Client: The target is the bacterial enzyme 2-amino-4-hydroxy-6-hydroxymethyldihydropteridine pyrophosphokinase.

Target sequence: MTSAALAFGSNLGDSAGMIGRAIEALDAMTGVSVTARSSLYATPPWGVEDQPDFVNACALVETGLAPLELLIACKDLEAALGRMPGERWGPRFIDIDVLWMDGVSVESERLTLPHPRMTERAFVLVPLTEIAPELIVGGRAVADWVSSVEAGGIRKLTD

Starting minibinder sequence: NVLKEYKKIKSLSSEINPGYLHLAYFYLRQYLRAKKLGIKQEKKAEKLFYKTLKEAYEDKKKREQ

Predicted starting complex, target first:
């Protein structure tokens, strides 16, 4: 069993409900157990004022899946959830990324771990700091990384 | 049982939103594998499978009204 960190994002329809469903589904996957989940966080959209906020969260899991197997499972779930009907015209959007796996460093066509941009993204670092402040990426704790990025406009969602 | 209920809802595929069928099938696969391995995900997958079916039938009923 290996610890892994995952990121979730949605900006269409019931984004909070979609992320909640994704985390429940991960916890029901063969060989995956959710060990922690962050609060939901809203981020204002860039540039266009009429778009809904992005909602983001992170989770920690324990898994017996290999790195690529975990990615494929997340993408299969992403596809299944993205076909669910939305209250707005079209399918719901959900994005599920593999951020990090304990003791794993991979750089391949399909997968790079740790995720190459996680240390630059406040919408990843803020929720991840809530559940794993001491997690080390690139020689630095996530809590240290989060202090180095602009996190203005990100707010924790209650309820 | 889980297989019987999946075959039943799949036989109604023209009346059920495809997204619910895909998610129900996802949980069916997780259930069957977890049952074979004897792991705790079996009960979690079964619960979510039936929750998905309930939502699928509720969605169908709502659209028919």
């Amino acid at each position: 069993m290996t610890s892994a960190a995952l990121a979730f994002g949605s900006n269409l329809g019931d984004s909070a409900g979609m992320i909640g469903r994704a985390i429940e589904a991960l916890d029901a996957m063969t060989g995956v157990s959710v060990t922690a989940r962050s609060s939901l966080y809203a981020t204002p959209p860039w540039g266009v004022e009429d778009q809904p906020d992005f909602v983001n969260a992170c989770a920690l899991v324990e898994t017996g899946l290999a790195p690529l197997e975990l990615l494929i499972a997340c993408k299969d779930l992403e596809a299944a959830l993205g076909r669910m009907p939305g209250e707005r015209w079209g399918p719901r959007f959900i994005d599920i990324d593999v951020l990090w796996m304990d003791g794993v460093s991979v750089e391949s066509e399909r997968l790079t771990l740790p995720h190459p941009r996680m240390t630059e993204r406040a919408f990843v670092l803020v929720p991840l700091t809530e559940i794993a402040p001491e997690l080390i990426v690139g020689g630095r704790a996530v809590a240290d990384w989060v202090s180095s990025v602009e996190a203005g406009g990100i707010r924790k969602l209650t309820d | 049982n889980v297989l019987k209920e999946y075959k039943k809802i799949k036989s109604l595929s023209s009346e059920i939103n495809p997204g619910y069928l895909h998610l129900a099938y996802f949980y069916l696969r997780q259930y069957l594998r977890a049952k074979k391995l004897g792991i705790k995900q079996e009960k979690k997958a079964e619960k979510l499978f039936y929750k998905t079916l309930k939502e699928a039938y509720e969605d169908k009923k709502k659209r028919e009204q």

Consultant: Every structure and binding effect discussed here is computed rather than measured.

Client: If the first trial mutates the binder's tyrosine 20 to arginine, would you call the result stronger or weaker?

Consultant: Weaker, by prediction. Tyr20, in helix 2, rests against the target's Met84 and Pro85. Arginine gives up that packing and puts a positive charge near the target's Arg21, which probably repels it. The starting design remains our template, the best so far.

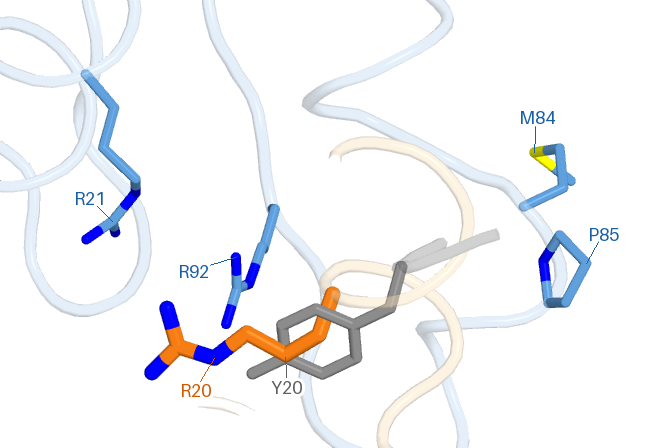
Tyrosine 20 (gray) to arginine (orange), with target Arg21, Met84, Pro85 and Arg92 in blue. Dashes in these pictures mark polar contacts in a single prediction; a bond that most other predictions lack is treated as absent in the text.

Client: Is histidine 22 to lysine a gain, a loss or neutral?

Consultant: Neutral, as modelled. This helix 2 position trades packing and a hydrogen bond with target Arg83 for contact with target Ala80, apparently an even exchange. The template keeps histidine.

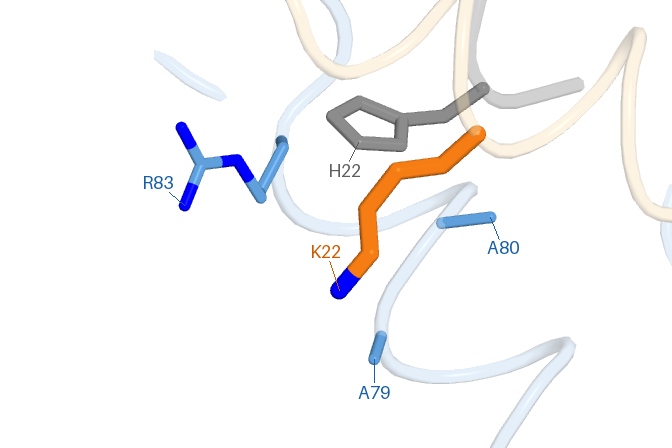
Histidine 22 to lysine, with target Ala79, Ala80 and Arg83.

Client: Estimate whether lysine 51 to arginine improves, impairs or maintains binding.

Consultant: It is predicted to improve it, and Arg51 joins the template. Both residues reach from helix 3 to form a salt bridge with target Glu24. Arginine's broad guanidinium group may pair better with that carboxylate, enough to outweigh its closeness to the target's positive Arg21.

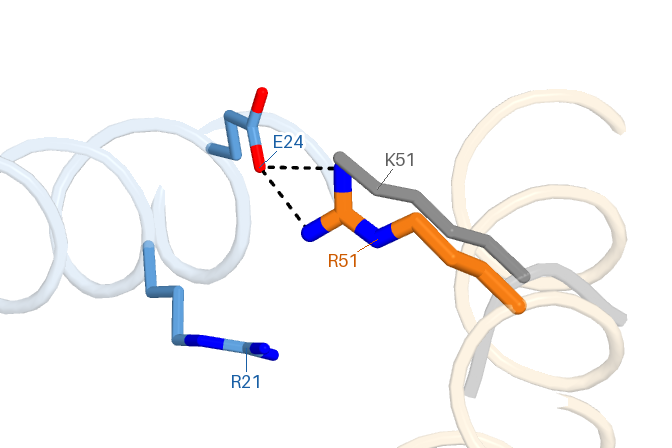
Lysine 51 to arginine, with target Arg21 and Glu24.

Client: What would you expect from arginine 33 to leucine with arginine 51 to lysine?

Consultant: Expect weaker binding. Position 33, in helix 2, touches target Thr30 either way, though binder Gln30 loses a backbone hydrogen bond to that threonine. Lys51 still pairs with target Glu24, but undoing the previous gain is a plausible cause.

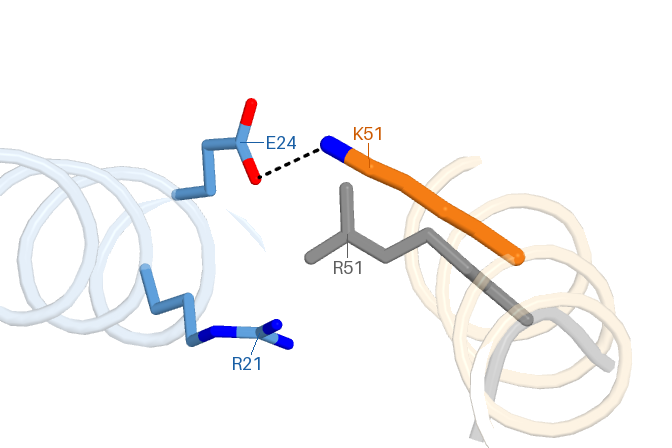
Arginine 51 to lysine, with target Arg21 and Glu24.

Client: Can a variant with glutamine 41 to methionine and leucine 48 to glutamate out-bind the template?

Consultant: No, it is predicted to fall far short, with no reliable placement on the target. In the template's helix 3, Gln41 lies against target Ala28 and Met29 and hydrogen-bonds to the Val32 backbone, while Leu48 leans on target Glu24. Methionine cannot replace that bond, and glutamate would face another acid, so either mutation could contribute.

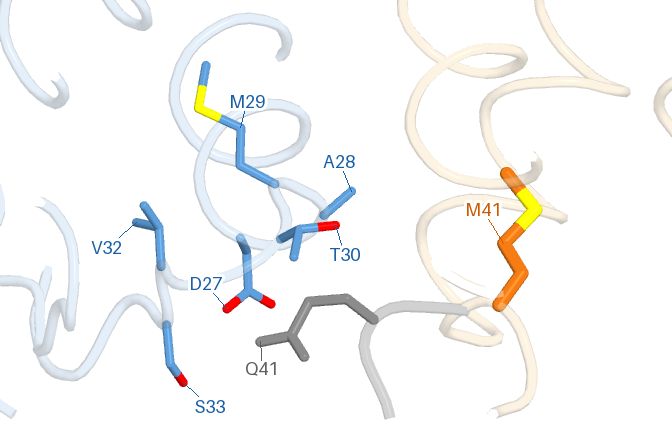
Glutamine 41 to methionine, overlaid on the template's pose, with target Ala28, Met29 and Val32.

Client: Would you expect asparagine 17 to glutamate plus glycine 19 to proline to help the binder engage?

Consultant: No, they are expected to hinder engagement. Loop residue 17 shifts from target Pro85 to Trp89. In helix 2, Gly19 grazes target Ala80, Arg83 and Met84, whereas proline grazes only Ala80. Proline may also constrain the backbone awkwardly, but the two effects can't be separated.

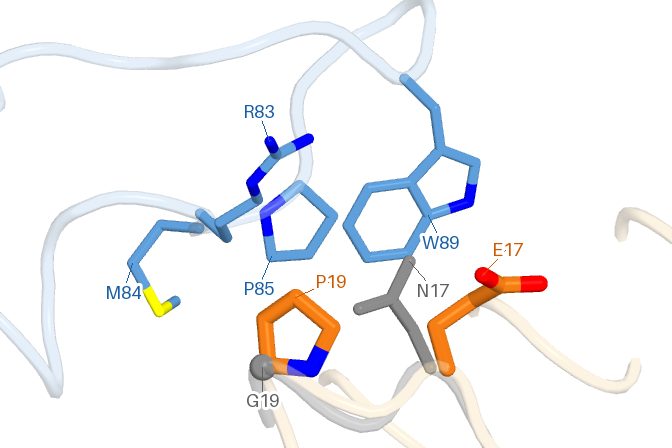
Glycine 19 to proline and asparagine 17 to glutamate, with target Arg83, Met84, Pro85 and Trp89.

Client: With leucine 23 to tyrosine and glutamine 30 to phenylalanine, is the binder stronger or weaker?

Consultant: Much weaker, by prediction, and its position becomes uncertain. Both sites lie in helix 2, where Leu23 meets target Leu81 and Met84, and Gln30 touches target Met29 and hydrogen-bonds with Thr30. The rings may be too bulky here, and phenylalanine lacks glutamine's polar amide.

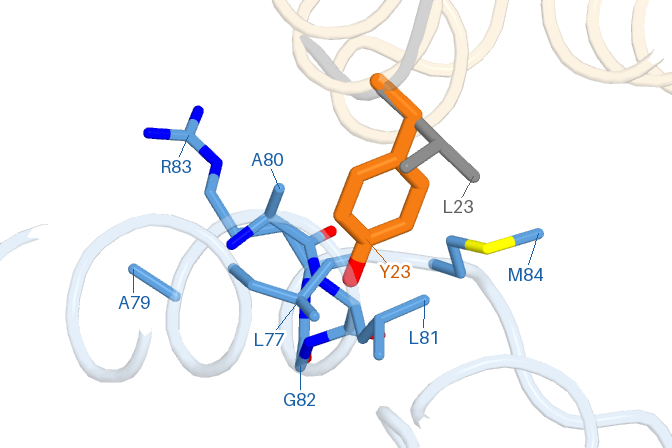
Leucine 23 to tyrosine, overlaid on the template's pose, with target Leu77, Leu81 and Met84.

Client: Label glutamate 55 to tyrosine as gain, loss or neutral.

Consultant: A large predicted loss. Glu55, in helix 3, forms a salt bridge with target Arg21, while tyrosine finds no lasting partner. Binder Arg51 no longer sits near that arginine, yet any relief of repulsion seems small beside the missing charge pair.

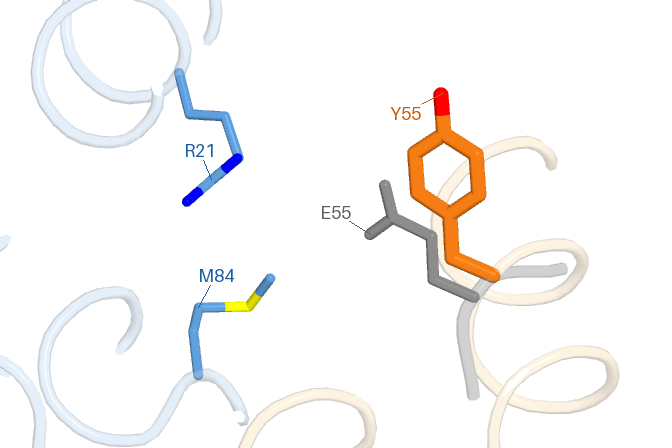
Glutamate 55 to tyrosine, with target Arg21 and Met84.

Client: Does glycine 19 to tyrosine with alanine 45 to tryptophan improve, impair or maintain binding?

Consultant: It is computed to impair it severely, leaving no trustworthy bound arrangement. Gly19 only skims the target around Arg83, and Ala45, in helix 3, just reaches target Ala28. A large ring might crowd either spot, but this trial can't say which.

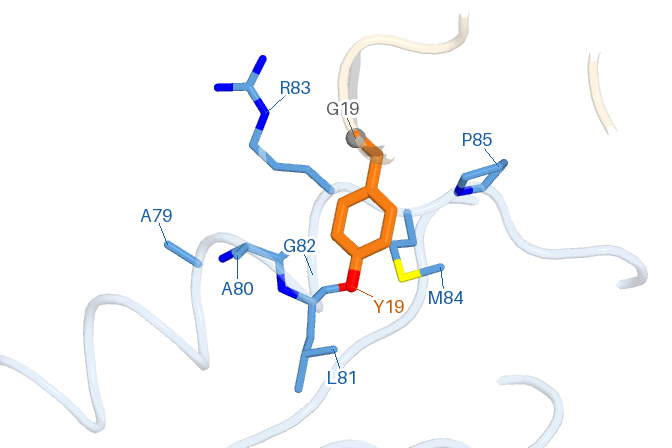
Glycine 19 to tyrosine, overlaid on the template's pose, with target Ala79 through Pro85.

Client: What should I expect from phenylalanine 26 to isoleucine with arginine 33 to leucine?

Consultant: Expect roughly unchanged binding, so neither is kept. Residue 26, in helix 2, holds on to target Leu77 and swaps Met29 for Asp76, while residue 33 stays against target Thr30. Binder Gln41 loses target Met29 and Val32, but binder Asn17 and His22 gain hydrogen bonds to target Arg83 and Asp76, respectively, which may compensate.

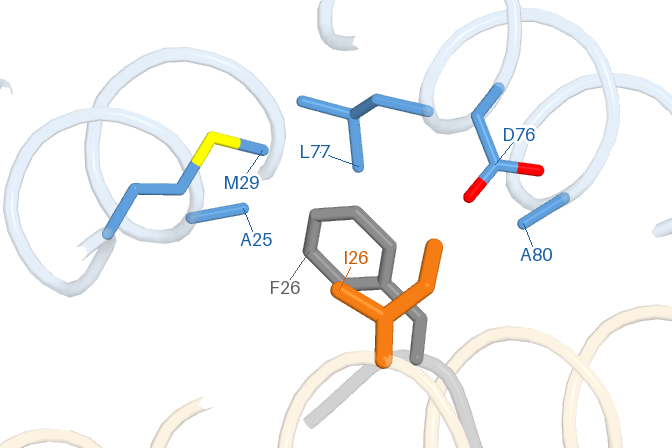
Phenylalanine 26 to isoleucine, with target Met29, Asp76 and Leu77.

Client: Can glutamine 41 to valine with leucine 48 to arginine beat the template?

Consultant: No, predicted binding falls far short, and no dependable complex emerges. Valine cannot make glutamine's side-chain hydrogen bond to target Val32. Arginine might look a good match for target Glu24, but it replaces leucine's compact packing there with a long, flexible chain. Either could be responsible.

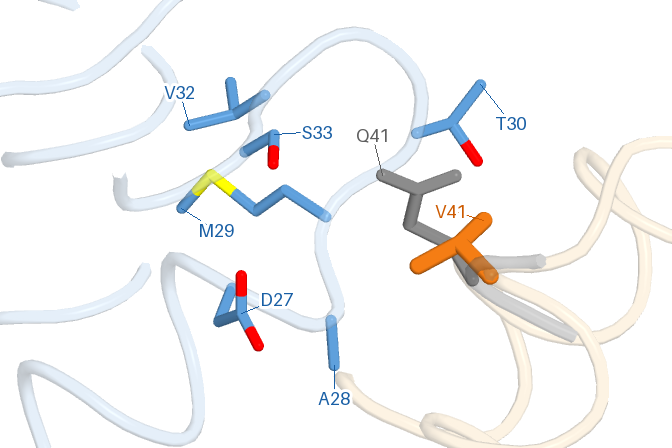
Glutamine 41 to valine, with target Ala28, Met29 and Val32.

Client: Would arginine 51 to tryptophan help engagement?

Consultant: No, it is expected to hinder it greatly, and the binder can't be placed with confidence. A bulky neutral ring cannot form the salt bridge with target Glu24, which probably explains much of the drop.

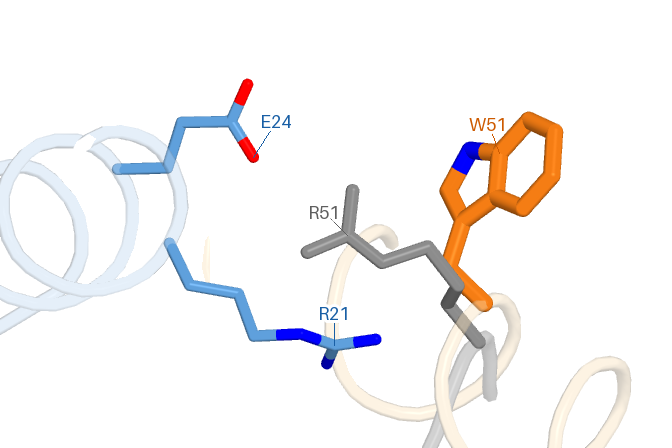
Arginine 51 to tryptophan, with target Arg21 and Glu24.

Client: Would leucine 48 to valine alone make a stronger or weaker binder?

Consultant: Far weaker, as modelled. Both residues touch target Glu24, so the contacts don't explain it. Valine's shorter reach and lower helix propensity are possible reasons.

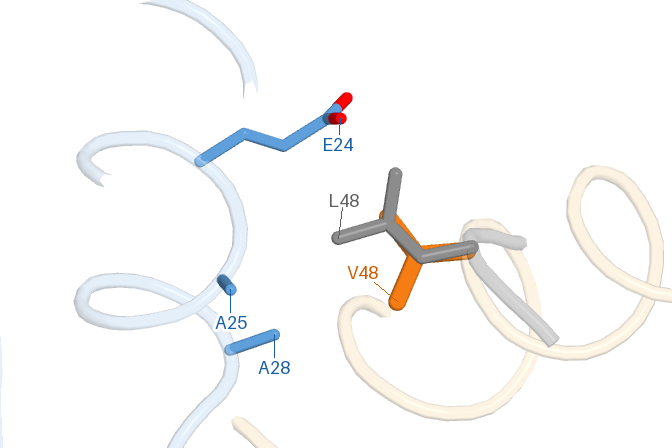
Leucine 48 to valine, with target Glu24, Ala25 and Ala28.

Client: Is histidine 22 to tryptophan with glutamine 41 to methionine a gain, a loss or neutral?

Consultant: A predicted loss. Trp22 lies against target Ala80 and Arg83 without histidine's hydrogen bond. Met41 keeps target Ala28 but loses Met29 and the bond to Val32, and binder Ile39 leaves target Thr30. New contacts elsewhere, including a backbone hydrogen bond between binder Gly19 and target Arg83, apparently don't make up the difference.

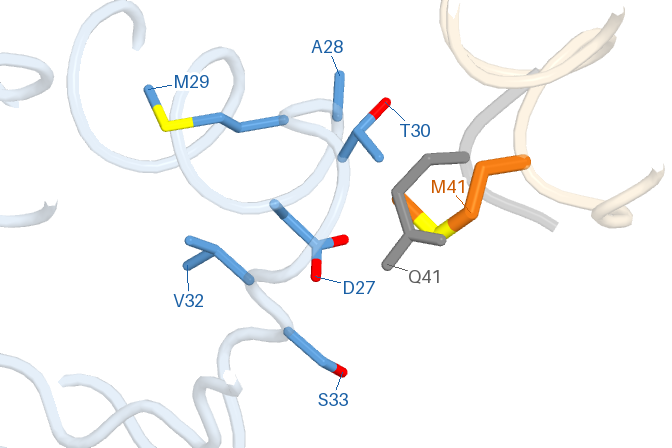
Glutamine 41 to methionine, with target Ala28, Met29, Thr30 and Val32.

Client: Estimate the effect of glycine 19 to phenylalanine together with histidine 22 to arginine.

Consultant: Binding is predicted to improve, and both enter the template. Where glycine hardly met the target, Phe19 nestles against its Arg21, Leu81 and Pro91. Residue 22 leaves target Arg83 for a hydrogen bond to the Gly82 backbone, packing with Met84 and a salt bridge with Glu87. Added burial and charge pairing could both help, although binder Gln30 loses a backbone hydrogen bond to target Thr30.

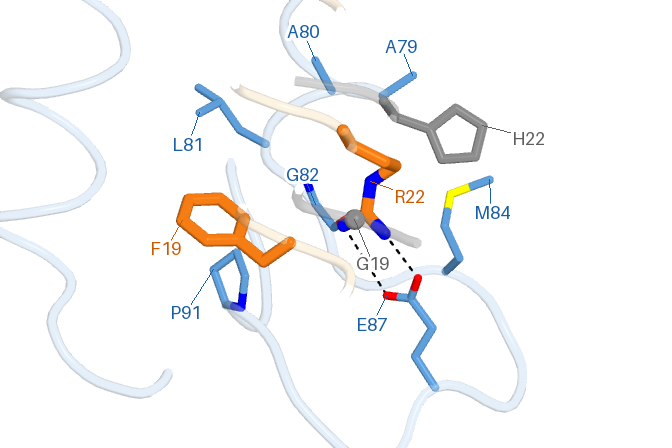
Histidine 22 to arginine and glycine 19 to phenylalanine, with target Leu81, Gly82, Met84, Glu87 and Pro91.

Client: What would you expect from alanine 34 to valine with glutamate 55 to asparagine?

Consultant: Expect much weaker binding. Val34, in helix 2, meets target Thr30 more fully than alanine, but binder Ile39 loses that threonine and binder Gln41 loses target Met29. Neutral Asn55 gives up the salt bridge with target Arg21, a likely cause given the result with tyrosine there.

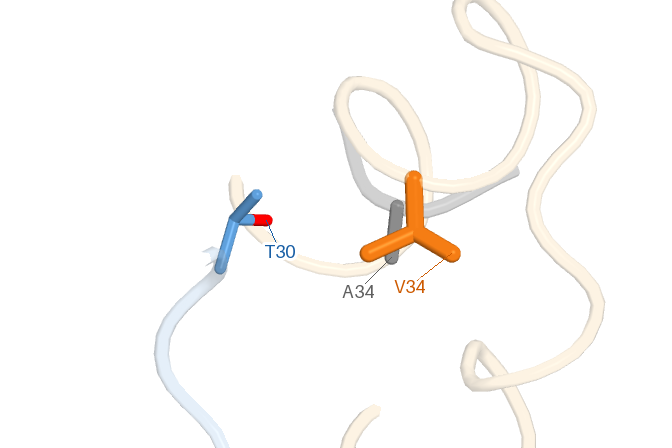
Alanine 34 to valine, with target Thr30.

Client: Can isoleucine 39 to threonine with lysine 60 to isoleucine out-bind the template?

Consultant: Yes, by prediction it can, and both are carried forward. Loop residue 39 still sits against target Thr30 and now hydrogen-bonds to it. Binder Gln41 also gains contact with Thr30, while binder Gln30 loses a bond to its backbone. Position 60, in helix 3, makes no lasting target contact either way, so the new hydroxyl is the likelier explanation, though it isn't tested alone.

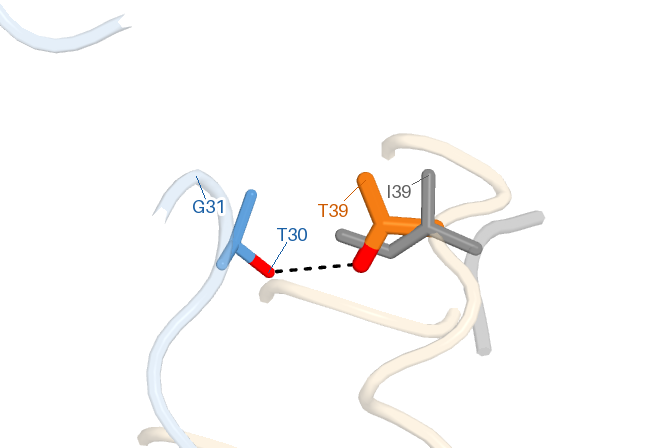
Isoleucine 39 to threonine, with target Thr30 and Gly31.

Client: Would threonine 39 to leucine plus arginine 51 to histidine help the binder engage?

Consultant: No, they are expected to hinder it. Leu39 loses the hydrogen bond and only brushes target Thr30 and Gly31. His51, shorter and mostly uncharged, loses the salt bridge with target Glu24. Binder Gln30 gains hydrogen bonds to target Thr30, seemingly too little to compensate.

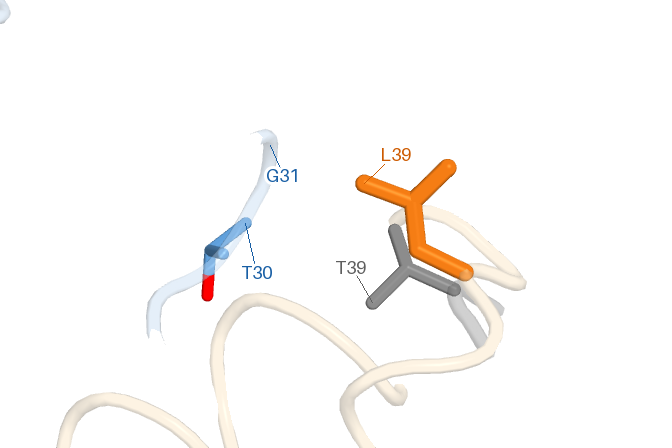
Threonine 39 to leucine, with target Thr30 and Gly31.

Client: With leucine 37 to asparagine and leucine 48 to alanine, is the result stronger or weaker?

Consultant: Far weaker, as computed. Position 37, in helix 2, only skims target Thr30 before and after. Ala48 no longer reaches target Glu24, and binder Thr39 loses its hold on target Thr30. Shortening residue 48 is the likelier cause, in line with the valine trial.

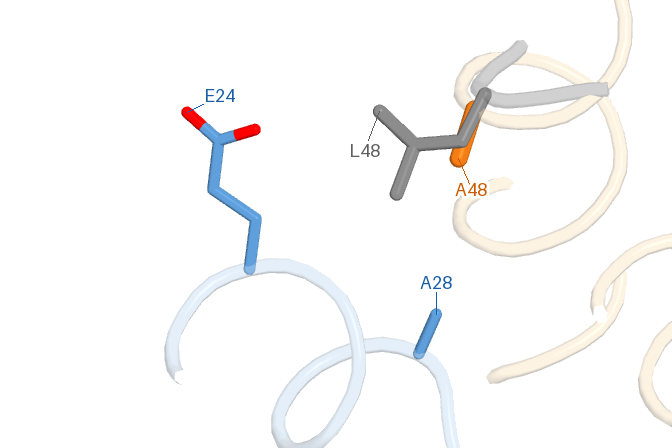
Leucine 48 to alanine, with target Glu24 and Ala28.

Client: Which design comes out best overall?

Consultant: The one combining glycine 19 to phenylalanine, histidine 22 to arginine, isoleucine 39 to threonine, lysine 51 to arginine and lysine 60 to isoleucine. It is predicted to bind far better than the start, with a confidently modelled interface.

Final sequence: NVLKEYKKIKSLSSEINPFYLRLAYFYLRQYLRAKKLGTKQEKKAEKLFYRTLKEAYEDIKKREQ

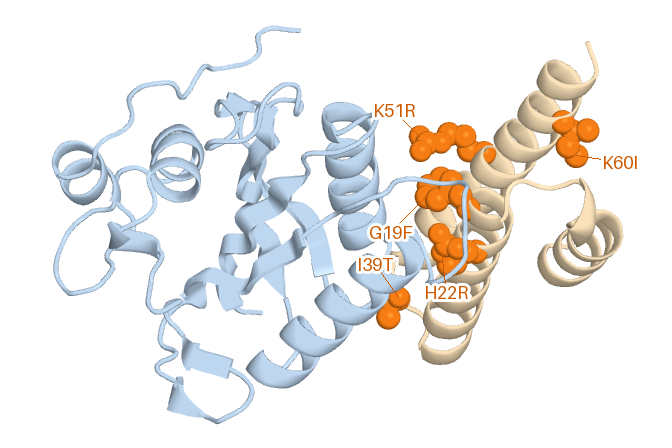
The final complex, with the target pale blue, the binder pale orange and the mutated side chains as orange spheres.

Client: So what does this target want from a binder?

Consultant: Along helix 3, the predictions favor complementary charges: Arg51 for target Glu24, Glu55 for target Arg21, and the untested Lys44 for target Asp27. They also favor leucine at 48, and glutamine at 41 to bond with the target's Val32 backbone, though Gln41 is only ever mutated alongside another residue.

In helix 2, they favor Phe19 and Arg22 as a pair, offering a ring to target Leu81 and Pro91 and a positive charge to target Glu87. Binder Leu23, Phe26 and Tyr27 supply further packing, with isoleucine apparently tolerated at 26. At loop position 39, a small hydrogen-bonding side chain seems to suit target Thr30.

The predictions argue against removing the charges at 51 or 55, shortening Leu48, or putting arginine at 20. They also disfavor paired aromatic mutations at 23 and 30, or at 19 and 45, so added bulk seems useful only where the target has room for it.